The target is a coiled coil domain-containing protein from Balneolaceae, and the sequence used here may cover just one domain of it.

Target sequence: MATREEYIEKLEAQLKEWNARIDKLQERANQESQELKEKANRKVARLKDKRSQLRDKLEKIKDSGEDAFEKIKVDAEVLWKDVKEGFAELQSILRE

The binder is a nanobody (VHH) of 121 residues, which starts as: QVQLVESGGGLVQPGGSLRLSCAASGFTLEKSEMNWVRQPPGKGLEWVSGINRYFNLITYADSVEGRFTIIRDNDKKMVYLQMTSLKTEDTAVYYCARYPNLDDDDDDDHEGQGTQVTVSS

Computed backbone of the complex, before any changes:
């Protein structure tokens, strides 16, 4: 029963969760010195770009048939990995 | 309250194997995102592997894919990282965490103390 609609629902929930986490890290970054803030904001911008790309994949999945869904799903999963890596990088900057 | 306890680290030669363990309590493991993150000496955090909360999708960083395997045992409330073909660049403190950035300001501590892996000939 893992359907296209189930994948869409879960991906929307994940994006909403990441939106909140990115906003929190952005707020944290804005409290730092100018140099650290600029480094962190570049990483935040990259995360926002990856999130936007993932949202685009989500919209394509909503419009696709089953064959296109699997291809788009694979692309979305690569972006998923990129976002996880981005969170770790951003945290490293804010802890240092 | 969430509690994560890592173990299984040690000193190993290049090409060797280790299995790291993460004992999890205080949350529903099977419905949670789980990640391994490492900190090499003198460097920042590096995400290693994770199980996606919503899909149970398993992903790996490029540097460890094919060599490391993340395993979740919901009945025992354990997450493992099976490491093989270890390299000196795998030397790090390894943490299990619910989030790839180790931190969540609104919740209890989601990271343990970590377990040291040292790969040296």
């Amino acid at each position: 029963m893992a359907t296209r609609e189930e994948y869409i629902e879960k991906l929307e929930a994940q994006l909403k969760e990441w939106n909140a986490r990115i906003d929190k890290l952005q707020e944290r970054a804005n409290q730092e010195s100018q140099e650290l803030k600029e480094k962190a904001n570049r990483k935040v911008a990259r995360l926002k770009d990856k999130r936007s790309q993932l949202r685009d994949k989500l919209e394509k999945i909503k419009d696709s048939g089953e064959d296109a869904f699997e291809k788009i799903k694979v692309d979305a999963e690569v972006l998923w990995k990129d976002v996880k890596e981005g969170f770790a990088e951003l945290q490293s900057i804010l802890r240092e | 309250q969430v509690q994560l306890v890592e173990s299984g680290g040690g000193l190993v030669q290049p090409g060797g194997s280790l299995r790291l363990s993460c004992a999890a309590s205080g949350f529903t493991l099977e419905k949670s995102e789980m990640n391994w993150v490492r900190q090499p000496p003198g460097k920042g955090l590096e995400w290693v592997s994770g199980i996606n909360r919503y899909f149970n999708l398993i992903t790996y960083a490029d540097s460890v894919e094919g060599r490391f395997t993340i395993i979740r045992d919901n009945d025992k409330k354990m997450v493992y990282l099976q490491m093989t073909s270890l390299k000196t660049e795998d030397t790090a403190v390894y943490y299990c965490a619910r989030y790839p950035n180790l931190d969540d300001d609104d919740d209890d501590d989601h990271e343990g103390q970590g377990t040291q892996v040292t790969v040296s000939s």

The site lies on the target's helices, across the stretches from Tyr7 to Lys24 and from Trp80 to Arg95. It is rich in lysine, arginine and glutamate, with nonpolar residues such as Leu11, Trp80 and Phe87 among them.

All structures and outcomes here come from comparing computed models, and none is measured. Each mutant carries one swap and is judged against the template, meaning the best design up to that point.

## Mutant 1: Phe55Tyr

As a variant of the starting template, Phe55Tyr is predicted to be a weaker binder of the target. The swap adds a hydroxyl to an aromatic ring in CDR2, the nanobody's second binding loop. Neither design can be placed reliably on the target, so contacts cannot explain the loss. Phe55 stays.

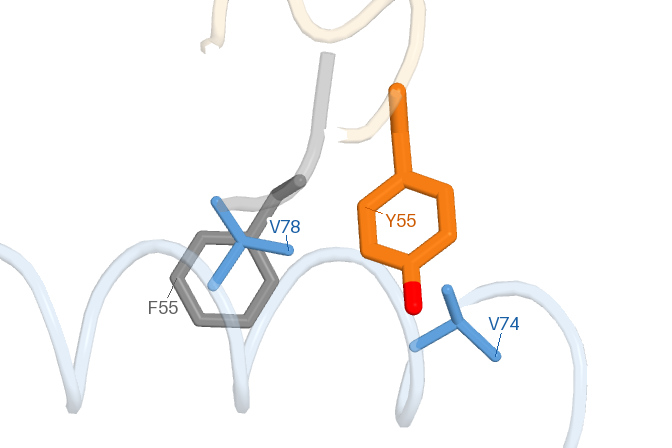
Phe55Tyr near target Val74 and Val78, with the old binder laid onto the new pose, the old side chain gray, the new one orange and target residues blue. Only one of the repeated predictions is pictured each time, with dashes for its possible hydrogen bonds; the text goes by what most predictions agree on, which may be fewer bonds.

## Mutant 2: Tyr54Asn

Upon Tyr54Asn, the complex with the target is expected to form less readily. A large aromatic side chain at the neighboring CDR2 position gives way to a short polar amide. The lost nonpolar surface may matter, although the binding geometry is uncertain both before and after. The swap is dropped.

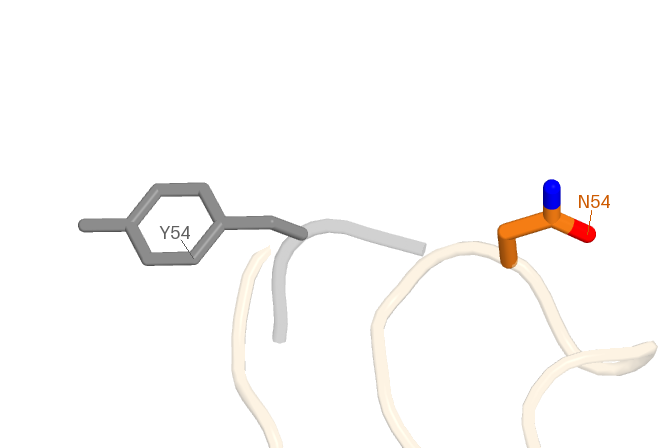
Tyr54Asn, with the old binder overlaid on the new pose and no target residue near enough to draw.

## Mutant 3: Tyr54Ala

The Tyr54Ala variant is modelled as a worse binder than the template. Alanine cuts the side chain back to a methyl group, and again no dependable pose emerges. Since a small nonpolar replacement and a polar one both lose ground, bulk may count here. The template keeps its tyrosine.

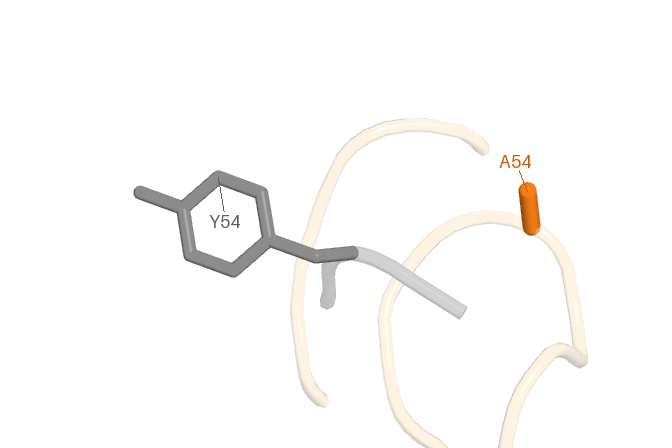
Tyr54Ala, with the old binder laid onto the new pose and no target residue in drawing range.

## Mutant 4: Phe55Val

Built on the same template, Phe55Val is a weaker binder in the prediction. Valine keeps the position hydrophobic but replaces the flat ring with a short branched group. Taken with Phe55Tyr, this suggests a preference for a large, fully nonpolar side chain, though there is no trustworthy pose to show why. The swap is not kept.

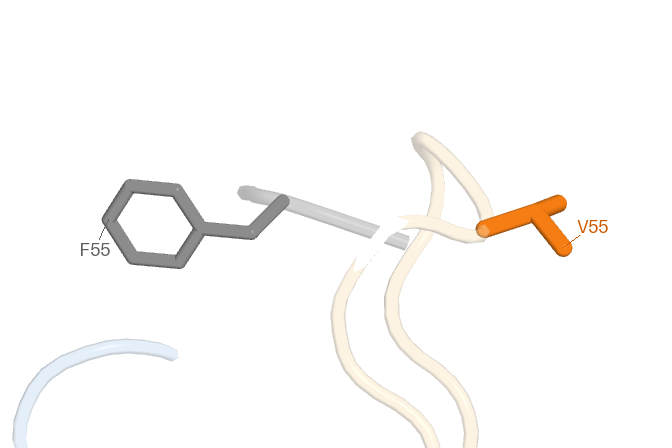
Phe55Val, with the old binder superposed on the new pose and no target residue close enough to show.

## Mutant 5: Asn101Phe

With Asn101Phe, the complex is predicted to form about as readily as before. The swap puts an aromatic ring in place of an amide in CDR3, the long third binding loop. The nanobody's placement remains unresolved despite the added hydrophobic surface, and Asn101 stays.

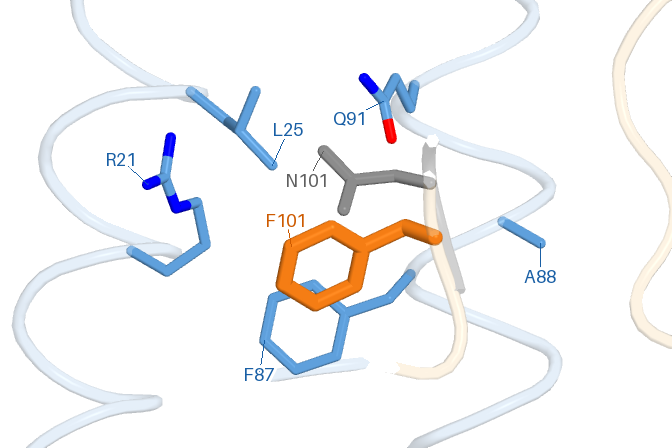
Asn101Phe with target Arg21, Leu25, Phe87, Ala88 and Gln91.

## Mutant 6: Tyr54His

Against this target, the Tyr54His variant is computed to be a worse binder than the template. Histidine retains a ring in CDR2, but a smaller and more polar one. Neither model settles into a credible arrangement, so the inference is only that a ring alone is not enough. The starting design remains the template.

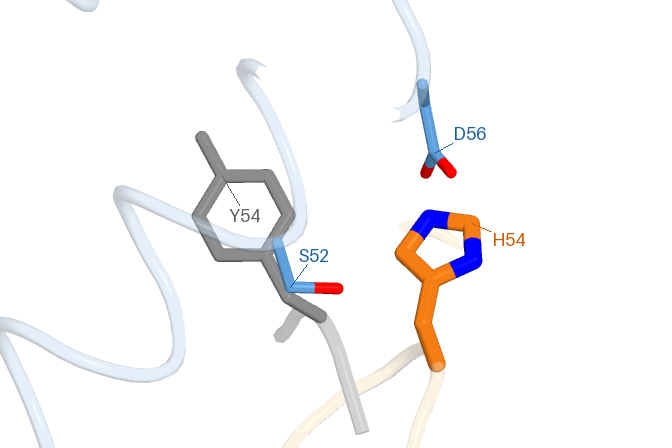
Tyr54His near target Ser52 and Asp56, with the old binder laid onto the new pose.

## Mutant 7: Asn52Asp

As a variant of the template, Asn52Asp is predicted to be a far stronger binder. The nanobody, previously without a reliable placement, now takes a defined pose in which its Asp52 rests against target Trp80.

The swap adds a negative charge to CDR2 with almost no change in shape. Touching a tryptophan hardly explains so large a gain. The carboxylate may help organize the loop or suit the lysine-rich site, but it makes no salt bridge to the target. This mutant becomes the template.

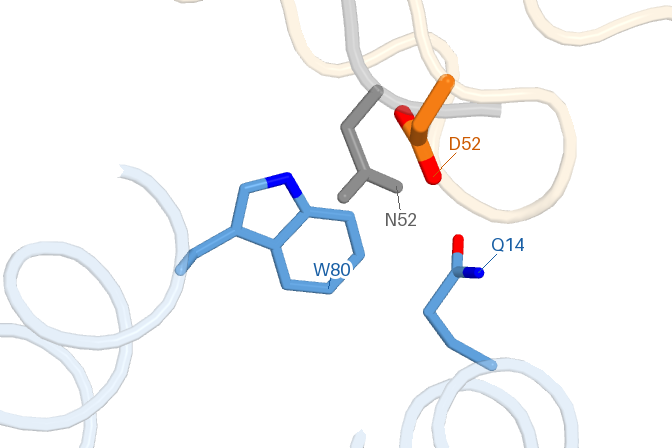
Asn52Asp with target Gln14 and Trp80.

## Mutant 8: Tyr54Glu

Upon Tyr54Glu, the modelled complex forms far less readily. In the template, binder Tyr54 lies along target Lys10, Ala13, Gln14 and Glu17, with a hydrogen bond to Glu17 and a backbone hydrogen bond to Lys10. Glutamate keeps only the Lys10 interactions, probably because it covers less of the helix and brings a like charge toward Glu17.

The pose also shifts. Binder Pro100 gains contact with target Lys84 and Phe87, and binder Asn101 with Phe87. However, binder Leu45 leaves target Ser92, and binder Tyr60 and Tyr99 lose their hydrogen bonds to target Lys81 and Gln91, respectively. The swap is dropped.

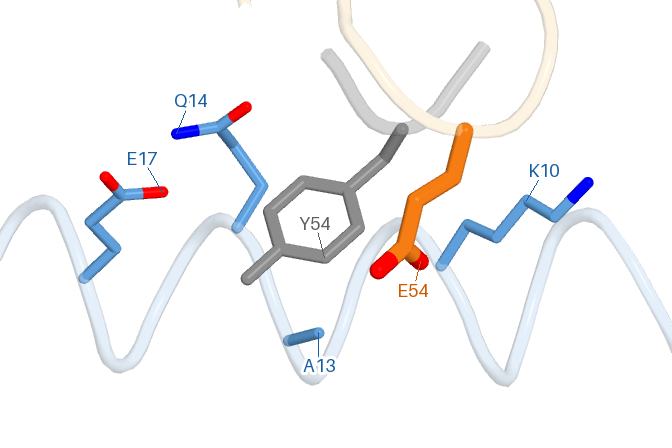
Tyr54Glu with target Lys10, Ala13, Gln14 and Glu17.

## Mutant 9: Tyr54Ile

The Tyr54Ile variant is expected to be about as good a binder as the template. Isoleucine gives up the hydrogen bonds to target Lys10 and Glu17 yet still covers Lys10, Ala13, Gln14 and Glu17. This suggests that the position works mainly through nonpolar bulk, which also fits the losses with asparagine, alanine, histidine and glutamate. With no clear gain, Tyr54 stays.

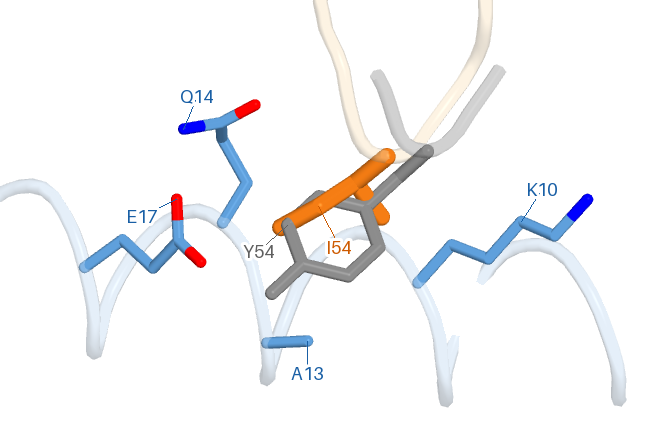
Tyr54Ile alongside target Lys10, Ala13, Gln14 and Glu17.

## Mutant 10: Asp108Trp

Made from the template, Asp108Trp is a roughly equally effective binder in the model. Neither side chain at this CDR3 position holds a lasting contact with the target. Nearby, binder Glu111 gains a hydrogen bond to target Gln91 as binder Asp109 loses its own. Binder Tyr99 stops packing against Gln91, and binder Asp107 loses its salt bridge to target Lys24. These rearrangements appear to have little net effect, and the template is unchanged.

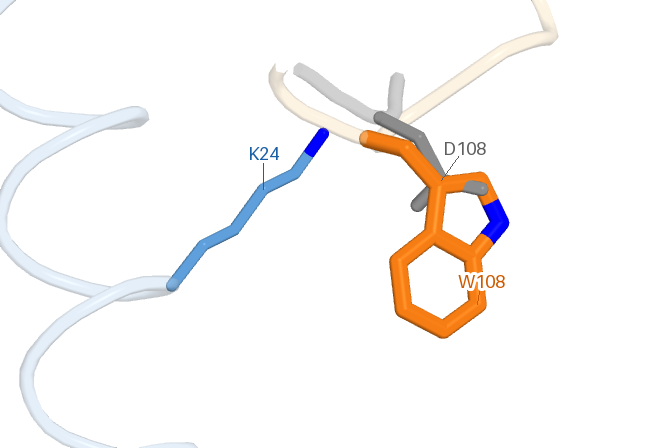
Asp108Trp with target Lys24.

## Mutant 11: Arg53Ser

After Arg53Ser, the complex is predicted to form less readily. Binder Arg53, in CDR2, leans on target Glu17 and forms a salt bridge with it, whereas the short, neutral serine makes no persistent contact.

Binder Tyr54 also loses its hold on Glu17, and binder Tyr60 its backbone hydrogen bond to target Lys81. New contacts from binder Pro100 to target Lys84 and Phe87, and from binder Asn101 to target Leu25, do not make up the difference. The charge pair probably helps anchor CDR2, and Arg53 is retained.

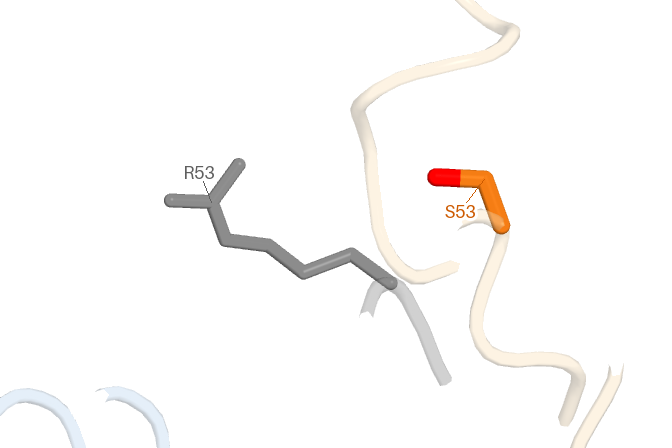
Arg53Ser, with the old binder overlaid on the new pose and no target residue near enough to appear.

## Mutant 12: Tyr99Trp

For this target, the Tyr99Trp variant is a better predicted binder than the template. At the start of CDR3, tyrosine touches target Arg21 and Gln91 and hydrogen bonds to the latter. Tryptophan keeps Arg21 and trades Gln91 for target Lys84 and Phe87, while binder Pro100 gains contact with Arg21.

The larger indole likely fits better against the phenyl ring and the long lysine and arginine side chains, outweighing the lost hydrogen bond. The template now carries Asn52Asp and Tyr99Trp.

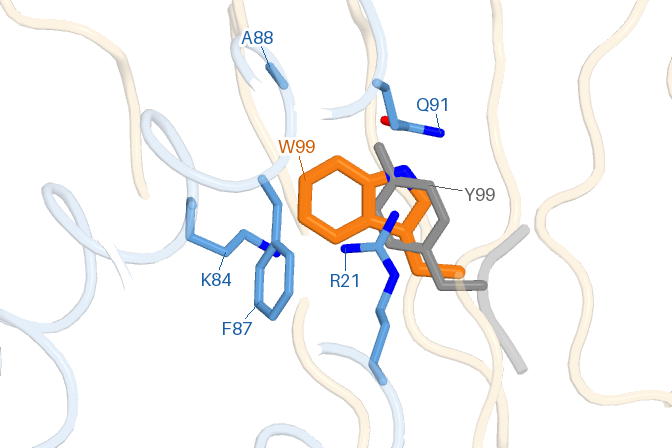
Tyr99Trp with target Arg21, Lys84, Phe87, Ala88 and Gln91.

## Mutant 13: Asn56Gly

As a variant of this template, Asn56Gly is computed to bind about equally well. Neither residue engages the target consistently from this CDR2 position. Removing the amide and freeing the backbone seems to matter little, and the swap is not carried forward.

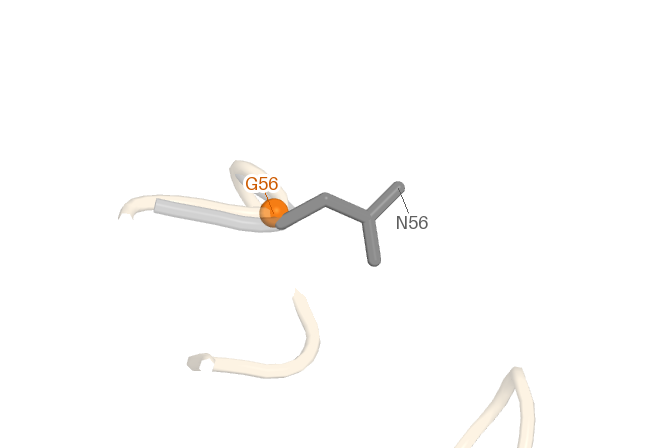
Asn56Gly, with no target residue close enough to draw.

## Mutant 14: Ile58Pro

Upon Ile58Pro, the complex is expected to form more readily. Contacts do not explain this, since neither residue at the end of CDR2 stays in touch with the target. Proline restricts the backbone and might hold the loop in a suitable shape, but that is conjecture. Ile58Pro joins the template.

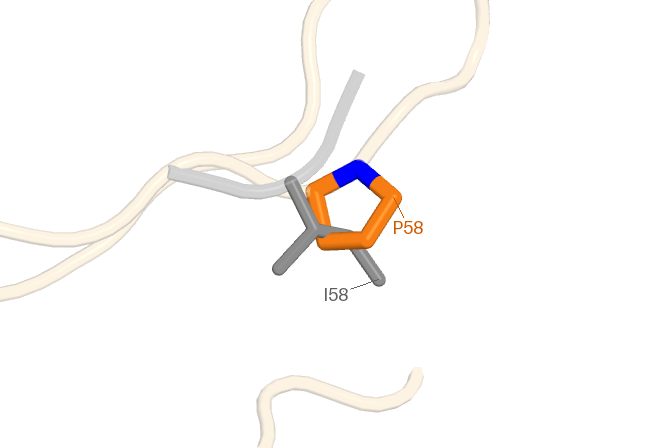
Ile58Pro, with no target residue within drawing distance.

## Mutant 15: Leu102Gln

The Leu102Gln variant is modelled to be about as good a binder as the template. From CDR3, leucine sits against target Lys16, Glu17 and Ala20. Glutamine loses Lys16, keeps the others and adds a backbone hydrogen bond to Glu17. The polar gain may offset the reduced packing, and Leu102 stays.

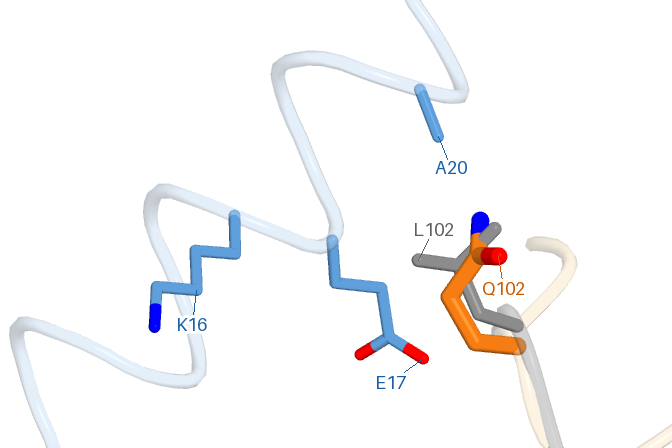
Leu102Gln with target Lys16, Glu17 and Ala20.

## Mutant 16: Asn35Phe

Introduced into the template, Asn35Phe is predicted to give a far weaker binder. Binder Asn35, where CDR1 meets the framework, hydrogen bonds to target Lys84. Phenylalanine cannot make that bond and finds no stable contact of its own.

The nanobody moves, plausibly because the ring is too bulky for this spot. Binder Glu33 gains a salt bridge to target Arg21, and binder Trp47 and Leu57 meet target Ala88 and Trp80, respectively. In exchange, binder Gln39 loses its hydrogen bond to target Arg95, and binder Leu45 comes away from target Gln91 and Ser92. The swap is dropped.

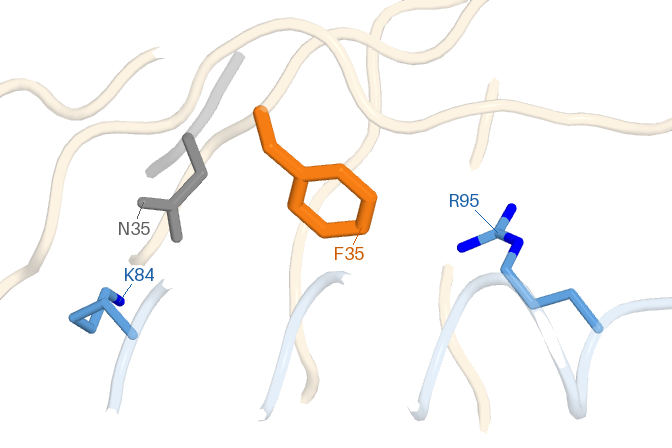
Asn35Phe with target Lys84 and Arg95.

## The resulting design

The best design combines Asn52Asp, Ile58Pro and Tyr99Trp. It is predicted to bind far better than the starting nanobody, and its interface is modelled with confidence.

Final sequence: QVQLVESGGGLVQPGGSLRLSCAASGFTLEKSEMNWVRQPPGKGLEWVSGIDRYFNLPTYADSVEGRFTIIRDNDKKMVYLQMTSLKTEDTAVYYCARWPNLDDDDDDDHEGQGTQVTVSS

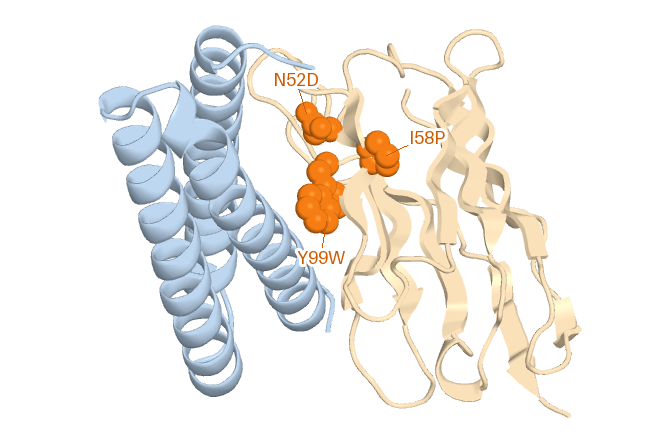
The whole final complex, with the target pale blue, the binder pale orange and the side chains from Asn52Asp, Ile58Pro and Tyr99Trp as orange spheres.

## What this target wants

The predictions favor a CDR2 that combines charge with nonpolar bulk. Aspartate at binder position 52, beside target Trp80, gives the largest gain, and arginine at 53 pairs with target Glu17. Position 54 suits a sizeable, largely hydrophobic side chain such as tyrosine or isoleucine. Phenylalanine is preferred at 55, where in the final model it meets target Tyr7, Lys10, Leu11 and Trp80. Proline at 58 helps, apparently indirectly.

Outside CDR2, the models favor tryptophan at binder position 99, against target Arg21, Lys84 and Phe87, and the compact, hydrogen-bonding asparagine at 35. Binder Leu45 and Trp47 add framework packing. Binder Glu33, Asp62, Glu65, Asp107, Asp109 and Glu111 form salt bridges with the target's lysines and arginines, although neither these nor the two framework residues are tested by a swap.

The predictions argue most strongly against phenylalanine at binder position 35 and glutamate at 54. They also disfavor serine at 53 and, on the starting design, alanine, asparagine or histidine at 54 and tyrosine or valine at 55. The swaps tried at 56, 101, 102 and 108 make little predicted difference.